The starting design was an antibody Fv modelled against a YopX protein domain-containing protein.

Target: MEGFDFFDLAAKESREPETRELPRRILFRGKLKSGEWASGNLNVGSKGICIIRPGKNVVGKYGRVNPETVGQATGILDKRARDIFEGDILKIHHKTPLPVGLAVVKYDKKRSAFRAFPVDRPWYACQIAYPDEIVGNIYDDPDLLKQGEDTQK

Starting Fv: VH: QVQLVQSGAEVKKPGASVKVSCKASGYTFTGYYIHWVRQAPGQGLEWIGYINPKYGVAYYNQKFKNRVTMTRDTSTSTAYMELSRLRSEDTAVYYCARYVFYFLKGLTYFDIWGQGTTLTVSS VL: DIQMTQSPSSLSASVGDRVTITCKASQSVSYEGANLLNWYQQKPGKAPKLLIYAASKLQSGVPSRFSGSGSGTDFTLTISPVQAEDFATYYCQQVGGDPYTFGAGTKLELK

Predicted complex (target, then binder):
């Protein structure tokens, strides 16, 4: 990108540049040593050390997190307007071709997208859609990932 | 004692239908899917499909999609499989099986099987 | 459909022998490091009985003389030492794709 690293102040037909907005919500979370969740901007250091730093308009805790728990927000909100992250467990409320109870949010490399993987059918995936509902995550709620659907404890 | 007990043997003519029952006991019926598998005489095992007994919703192997219906009755803890437009090649033992999973381990298997129901289709 | 090719189709063994049965899938049945492959034992007139799940995990109550290994497309079931009660037919099953499919079976017979 050499030689294109400047603002174009002379765009003739355009007005003053808009405040820069990201096209979707870019947000990460990770689990602190305390066991609490941090969310914000992700910094990955030279030795793979992961730090969550304050993000613009992001309320929450910050600091060094367990790299194994790091996940990206999908850009989709759940039923209660919470960011849906990788590793979340959803109760699927939107209409699907097959009934889906609980599903895990994962990045699907074959589809280049975040998708919901039913806990009882690892070979199947469906869309993530409002008004699906976050009911836990794979780190805090492993018992939701066994036998049956939302009737399991 | 966890078990699945199936209905008795059936003899049918081509073009007829059969409905096999599978009664569950010793566990929460609506908490586990029921799968159906068949085995022709001297042959291997062939998966037919499953039902989620909580919602009564089924999924079928495309081979059987137009001829099979799976239902259940939660008040009697019983799953049913009906196969229509029978042919001689539908002669087999039909099994129901309980489905077990654990997502994080990629575990998916049939841990409890019914005793089987023999279907003979002959002209 | 994912085809499961078992070999051999039958074999004879004596009590005390080590036997190996193979199962090859037409495409990978591994997902995110998990091997979605099971082994069942079936005796005449009886329903199948689960032996091994996730390629290598022993079901509760199954003797340790049974073991499974493999990943991706190639899997093995090993019985060592063979006991009198082990003469039966063995099936692999993949649960990594739709429809679920079984191998054609391997009959283990007393020599």
């Amino acid at each position: 990108m050499e030689g294109f690293d400047f603002f174009d102040l002379a765009a003739k037909e355009s007005r003053e540049p808009e405040t820069r907005e990201l096209p979707r919500r870019i947000l990460f979370r990770g689990k602190l040593k305390s066991g609490e969740w941090a969310s914000g901007n992700l910094n990955v250091g030279s030795k793979g050390i992961c730090i969550i730093r304050p993000g613009k308009n992001v309320v929450g805790k910050y600091g060094r997190v367990n790299p194994e728990t790091v996940g990206q927000a999908t850009g989709i909100l759940d039923k209660r307007a919470r960011d849906i992250f990788e590793g979340d467990i959803l109760k699927i409320h939107h209409k699907t071709p097959l009934p889906v109870g609980l599903a895990v949010v994962k990045y699907d490399k074959k589809r280049s997208a975040f998708r919901a993987f039913p806990v009882d059918r690892p070979w199947y995936a469906c869309q993530i859609a409002y008004p699906d509902e976050i009911v836990g995550n794979i780190y805090d709620d492993p018992d939701l990932l066994k036998q049956g659907e939302d009737t399991q404890k | 004692q966890v078990q699945l007990v199936q209905s008795g043997a059936e003899v049918k003519k081509p073009g007829a239908s059969v409905k096999v029952s599978c009664k569950a006991s010793g566990y929460t019926f609506t908490g586990y899917y029921i799968h159906w598998v068949r085995q022709a005489p001297g042959q291997g095992l062939e998966w037919i499909g499953y039902i989620n007994p909580k919602y009564g919703v089924a999924y079928y192997n495309q081979k059987f999609k137009n001829r099979v219906t799976m239902t259940r009755d939660t008040s009697t803890s019983t799953a049913y499989m009906e196969l229509s437009r029978l042919r001689s090649e539908d002669t087999a033992v039909y099994y129901c099986a309980r489905y077990v999973f654990y997502f994080l381990k990629g575990l998916t298997y049939f841990d409890i099987w019914g005793q089987g129901t023999t279907l003979t289709v002959s002209s | 459909d994912i085809q499961m090719t078992q070999s051999p189709s039958s074999l004879s063994a004596s009590v005390g022998d080590r036997v190996t049965i193979t199962c090859k899938a037409s495409q990978s049945v591994s997902y995110e490091g998990a091997n979605l492959l099971n082994w069942y034992q079936q005796k005449p007139g009886k329903a199948p009985k689960l032996l091994i799940y996730a390629a290598s995990k022993l079901q509760s109550g199954v003797p340790s003389r049974f073991s499974g290994s493999g990943s991706g497309t190639d899997f093995t079931l090993t019985i060592s030492p063979v006991q009198a009660e082990d003469f039966a037919t063995y099936y692999c099953q993949q649960v990594g794709g739709d429809p679920y499919t079984f191998g054609a079976g391997t009959k283990l017979e007393l020599k």

HC and LC mark the binder's heavy and light chains, each numbered sequentially, and residues without a prefix belong to the target. All structures and binding outcomes here were computed, and none was measured.

CDR-H3 lay across the target's F117–D120 and L145–Q147 stretches, with HC F101 and HC F103 making backbone hydrogen bonds to Q147 and L145, respectively. HC Y33 and HC Y50 hydrogen-bonded to D120 and R121. The light chain touched F117 and W123, and LC E32 formed a salt bridge with K106.

## Mutant 1: HC V57A, HC Y102N

HC V57 in CDR-H2 rested on P99, and HC Y102 in CDR-H3 on L145 and K146. The pair gave a predicted affinity gain and became the incumbent, the design to beat. The alanine still reached P99, while the asparagine kept only K146. These contacts did not explain the gain, and neither substitution could be credited alone.

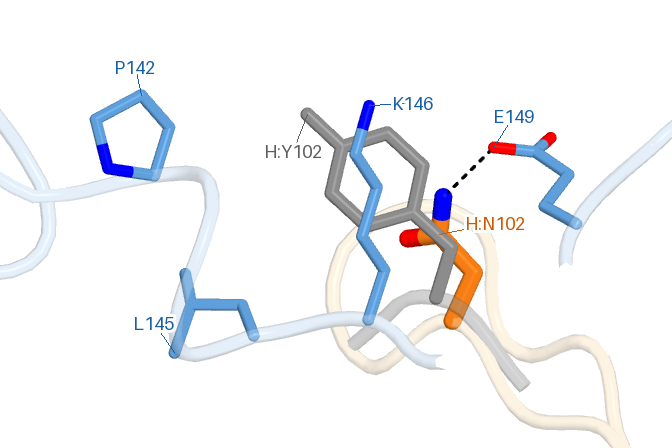
HC Y102N near L145, K146 and E149, with the old side chain gray, the new one orange and target residues blue. In every panel, a dashed line is a polar contact in that particular model; the text counts only contacts that most of the models share.

## Mutant 2: HC F101T, LC G96F

HC F101 spanned V119, D120 and L145–Q147, whereas LC G96 in CDR-L3 only grazed W123. This mutant was predicted to bind less tightly than the incumbent and was dropped. Threonine held only Q147, and the hydrogen bonds from HC Y33 and HC Y50 disappeared. LC F96 settled against W123, but apparently could not make up for the lost heavy-chain contacts.

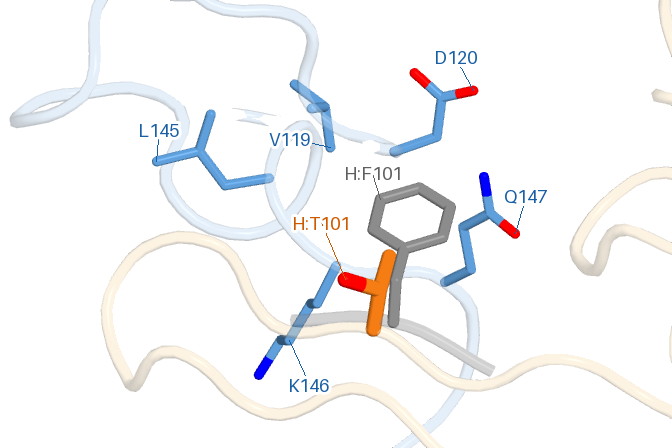
HC F101T beside V119, D120 and L145–Q147.

## Mutant 3: LC Y31F, LC Y100F

LC Y31 in CDR-L1 lay against F117, P122 and W123 and hydrogen-bonded to K106 and the P122 backbone. LC Y100 in CDR-L3 touched W123. With both substitutions included, the binder was expected to outbind the incumbent, and replaced it. LC F31 kept the ring contacts without the hydrogen bonds, and LC F100 only brushed W123. Perhaps a hydroxyl had cost more to strip of water than it repaid in bonding.

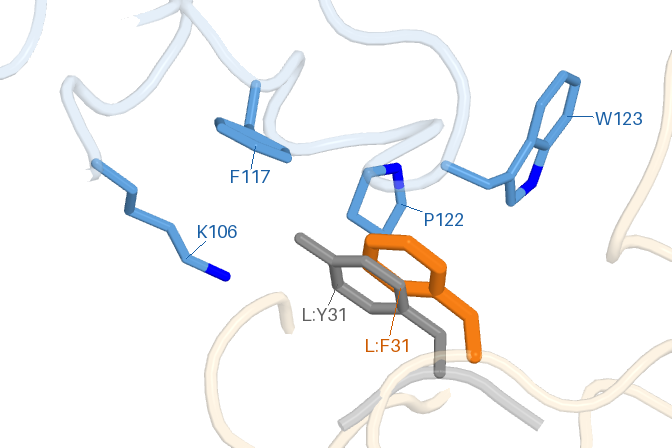
LC Y31F among K106, F117, P122 and W123.

## Mutant 4: HC L107I, LC F31P

HC L107 in CDR-H3 had no consistent target contact, while LC F31 touched F117, P122 and W123. Engineering in both changes made an essentially unchanged partner in the model, so the incumbent stayed. Proline gave up the ring's contacts, and HC I107 reached E149. Either the effects cancelled or the ring contributed little.

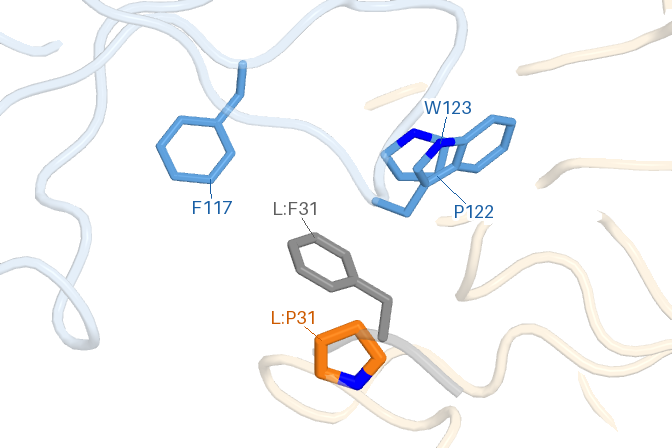
LC F31P near F117, P122 and W123.

## Mutant 5: HC G106L

HC G106 in CDR-H3 made no lasting contact with the target. The computed outcome of this substitution was an improvement, and it was carried forward. Leucine met P122 and LC D98 gained a salt bridge with R121, although LC F31 left F117. Covering the nonpolar proline ring was the likely benefit.

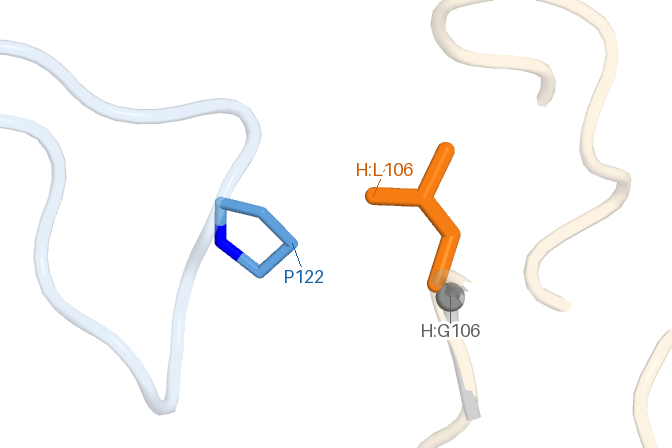
HC G106L next to P122.

## Mutant 6: HC N102G

In the incumbent, HC N102 touched K146 and hydrogen-bonded to E149. Glycine was predicted to impair binding severely and was rejected. It retained just a glancing contact with L145. Losing the side-chain interactions probably hurt, and glycine may also have loosened the loop between the flanking phenylalanines.

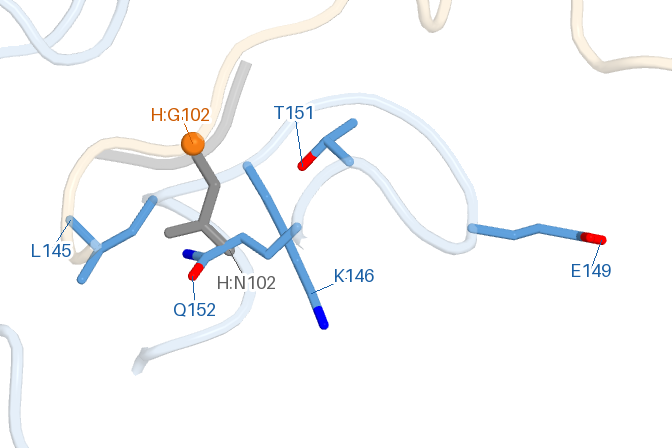
HC N102G near L145, K146 and E149.

## Mutant 7: HC Y55D

HC Y55 in CDR-H2 leaned on K91, V100 and G101. Aspartate left predicted affinity about level, and the incumbent stood. HC D55 found no stable partner, and neighbouring contacts with P99 and P97 lapsed, while LC F31 regained F117. The tyrosine's patch therefore seemed to add little net binding.

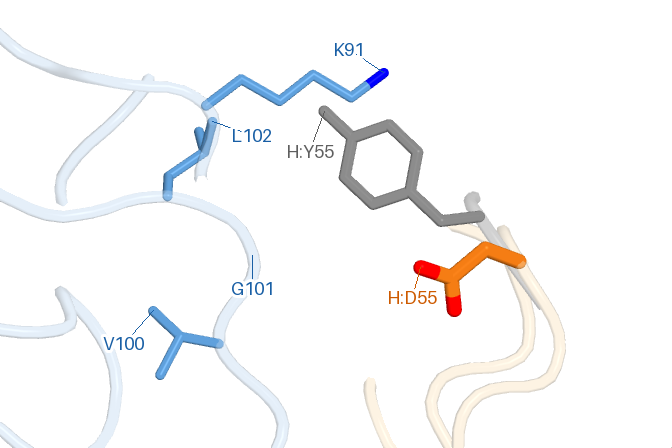
HC Y55D beside K91, V100 and G101.

## Mutant 8: HC Y55D, LC G96Q

The HC Y55 ring was again removed from K91, V100 and G101, this time with a substitution at LC G96, which skimmed W123. The mutant was modelled as binding less tightly and was set aside. LC Q96 made a backbone hydrogen bond to W123, but LC D98 lost its salt bridge with R121. Since HC Y55D alone had been neutral, the glutamine was the likelier culprit, possibly by shifting CDR-L3.

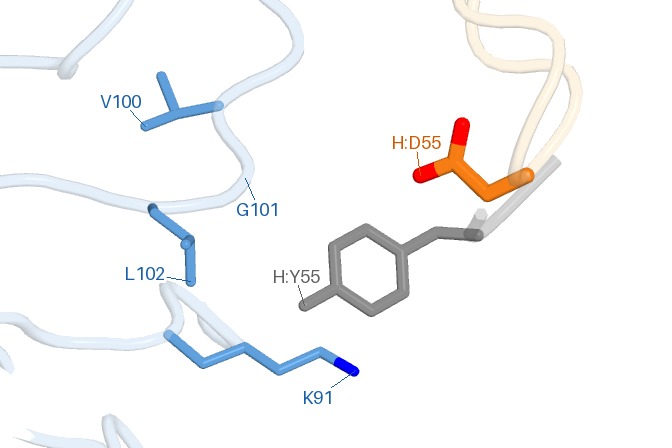
HC Y55D with target residues K91 and V100–L102.

## Mutant 9: HC F103V, LC E32Y

HC F103 nestled among V104, K106, F117, P118, V119, P122 and L145, and LC E32 paired with the charge of K106. With these substitutions, the binder was expected to fall far short of the incumbent, which stayed. The mutant could not be placed reliably on the target, so there were no new contacts to interpret. An underfilled hydrophobic pocket, a broken salt bridge or both could have been responsible.

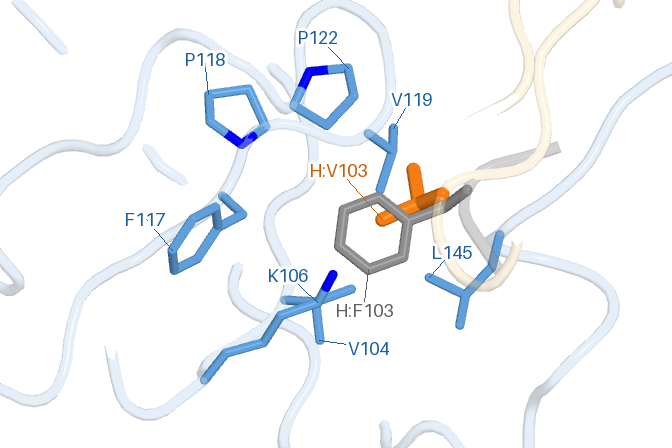
HC F103V with V104, K106, F117, V119 and L145.

## Mutant 10: HC A57G, LC G97S

HC A57 touched P99 and V100, while LC G97 scarcely reached W123. The resulting Fv was predicted to be about as tight a partner as before, and was not kept. HC G57 only brushed P99, and LC S97 stayed at the fringe of W123, suggesting that neither position bore much load.

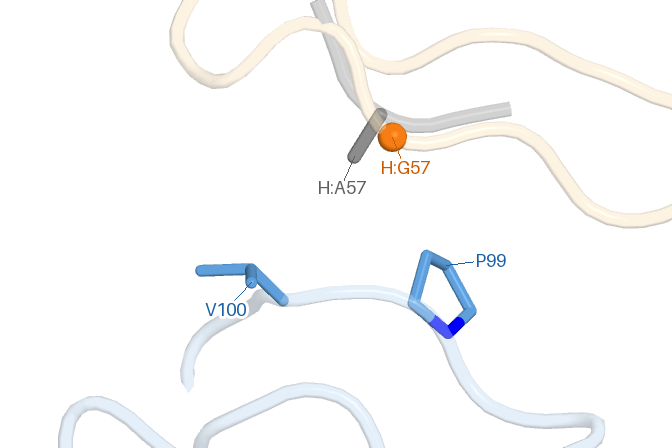
HC A57G beside P99 and V100.

## Mutant 11: HC Y33L, HC T108Y

HC Y33 in CDR-H1 touched and hydrogen-bonded to both D120 and Q147. HC T108 in CDR-H3 had no regular partner. The modelled result was better engagement, and this mutant became the incumbent. Leucine kept contact with D120, while HC Y108 lay against D120 and P122 and hydrogen-bonded to the V119 backbone. HC Y59 also gained a hydrogen bond to Y124. The new tyrosine was a plausible source of the gain, though it was never tested alone.

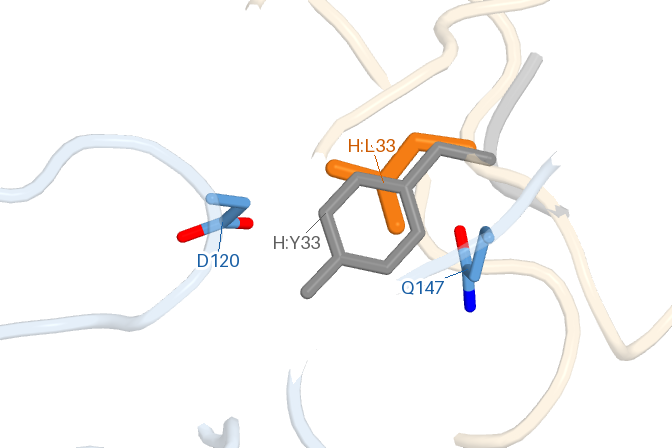
HC Y33L near D120 and Q147.

## Mutant 12: HC Y108L, LC G96Y

HC Y108 engaged V119, D120 and P122, and LC G96 still only grazed W123. The pair was predicted to weaken binding greatly and was discarded. Leucine kept only P122, LC Y96 hardly reached K110 and W123, and HC Y50 lost its hydrogen bond to R121. That fitted a need for tyrosine's ring and hydroxyl at HC 108, but bulk at LC 96 was also suspect.

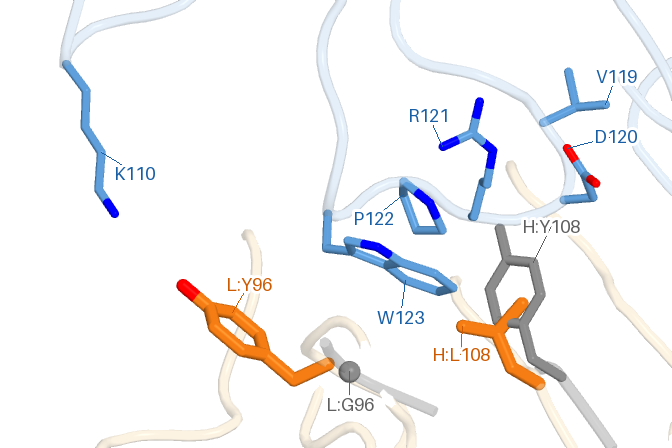
HC Y108L and LC G96Y around K110 and V119–W123.

## Mutant 13: HC Y55D, HC N102Y

HC Y55 covered K91, V100 and G101, and HC N102 touched K146. Predicted affinity fell, so the incumbent remained. HC D55 again sat free, HC Y102 still met K146, and HC Y59 slipped off P97 and R121. Given the earlier neutral result for HC Y55D, this and mutant 1 suggested a preference for asparagine at HC 102, though its direct contacts did not show why.

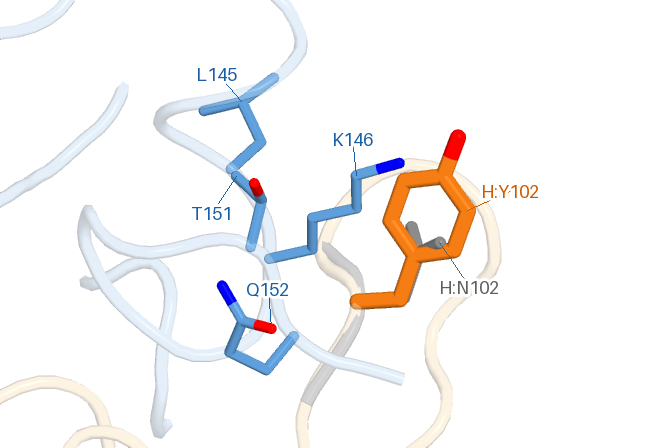
HC N102Y near L145, K146, T151 and Q152.

## Mutant 14: HC Y50Q, LC D98W

HC Y50 in CDR-H2 touched P99 and hydrogen-bonded to R121. LC D98 formed a salt bridge with the same arginine and contacted W123 and Y124. This mutant was computed to bind less tightly and was not adopted. Glutamine barely reached the target, and although tryptophan spread over P99, R121 and Y124, HC Y59 lost its bond to Y124. Taking both polar partners from R121 probably outweighed the added packing.

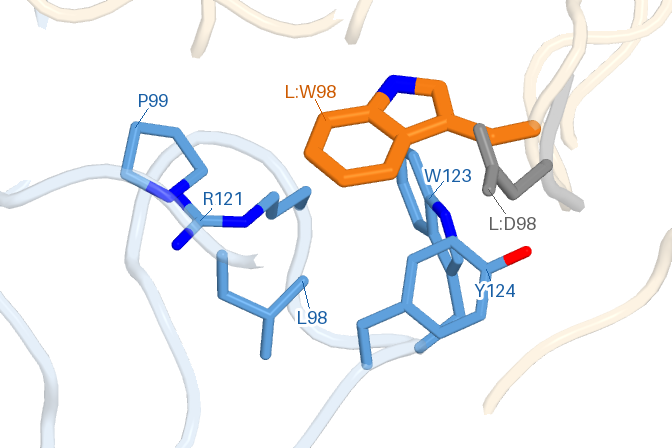
LC D98W among P99, R121, W123 and Y124.

## The resulting design

Mutant 11 was the best overall, with far better predicted binding than the start. It carried HC Y33L, V57A, Y102N, G106L and T108Y, plus LC Y31F and Y100F.

Final Fv: VH: QVQLVQSGAEVKKPGASVKVSCKASGYTFTGYLIHWVRQAPGQGLEWIGYINPKYGAAYYNQKFKNRVTMTRDTSTSTAYMELSRLRSEDTAVYYCARYVFNFLKLLYYFDIWGQGTTLTVSS VL: DIQMTQSPSSLSASVGDRVTITCKASQSVSFEGANLLNWYQQKPGKAPKLLIYAASKLQSGVPSRFSGSGSGTDFTLTISPVQAEDFATYYCQQVGGDPFTFGAGTKLELK

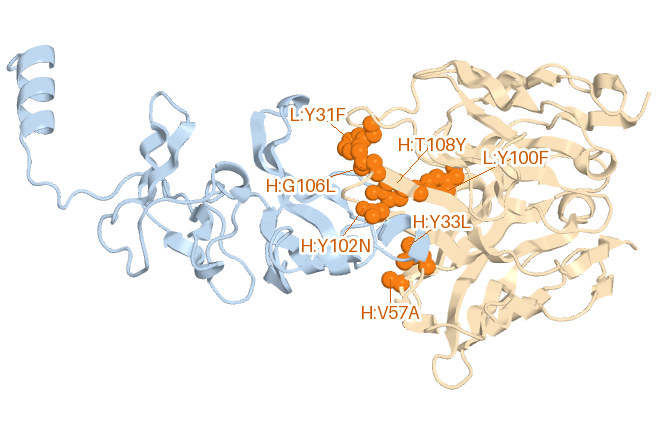
The final complex, with the target pale blue, the binder pale orange and substituted side chains as orange spheres.

The predictions favored an interface built around CDR-H3, with phenylalanines at HC 101 and HC 103 against the hydrophobic surface around V119 and L145. Single substitutions supported leucine at HC 106, over P122, and asparagine at HC 102, beside K146. Paired substitutions pointed less directly to tyrosine at HC 108, phenylalanine at LC 31 and LC 100, and polar partners for the target's positive charges: LC E32 for K106, and HC Y50 and LC D98 for R121.

HC 55 and HC 57 appeared comparatively tolerant. The models argued most clearly against glycine at HC 102 and, on paired evidence, against shrinking the CDR-H3 aromatics at HC 101, 103 and 108, putting a large side chain at LC 96, or leaving K106 and R121 without their polar partners.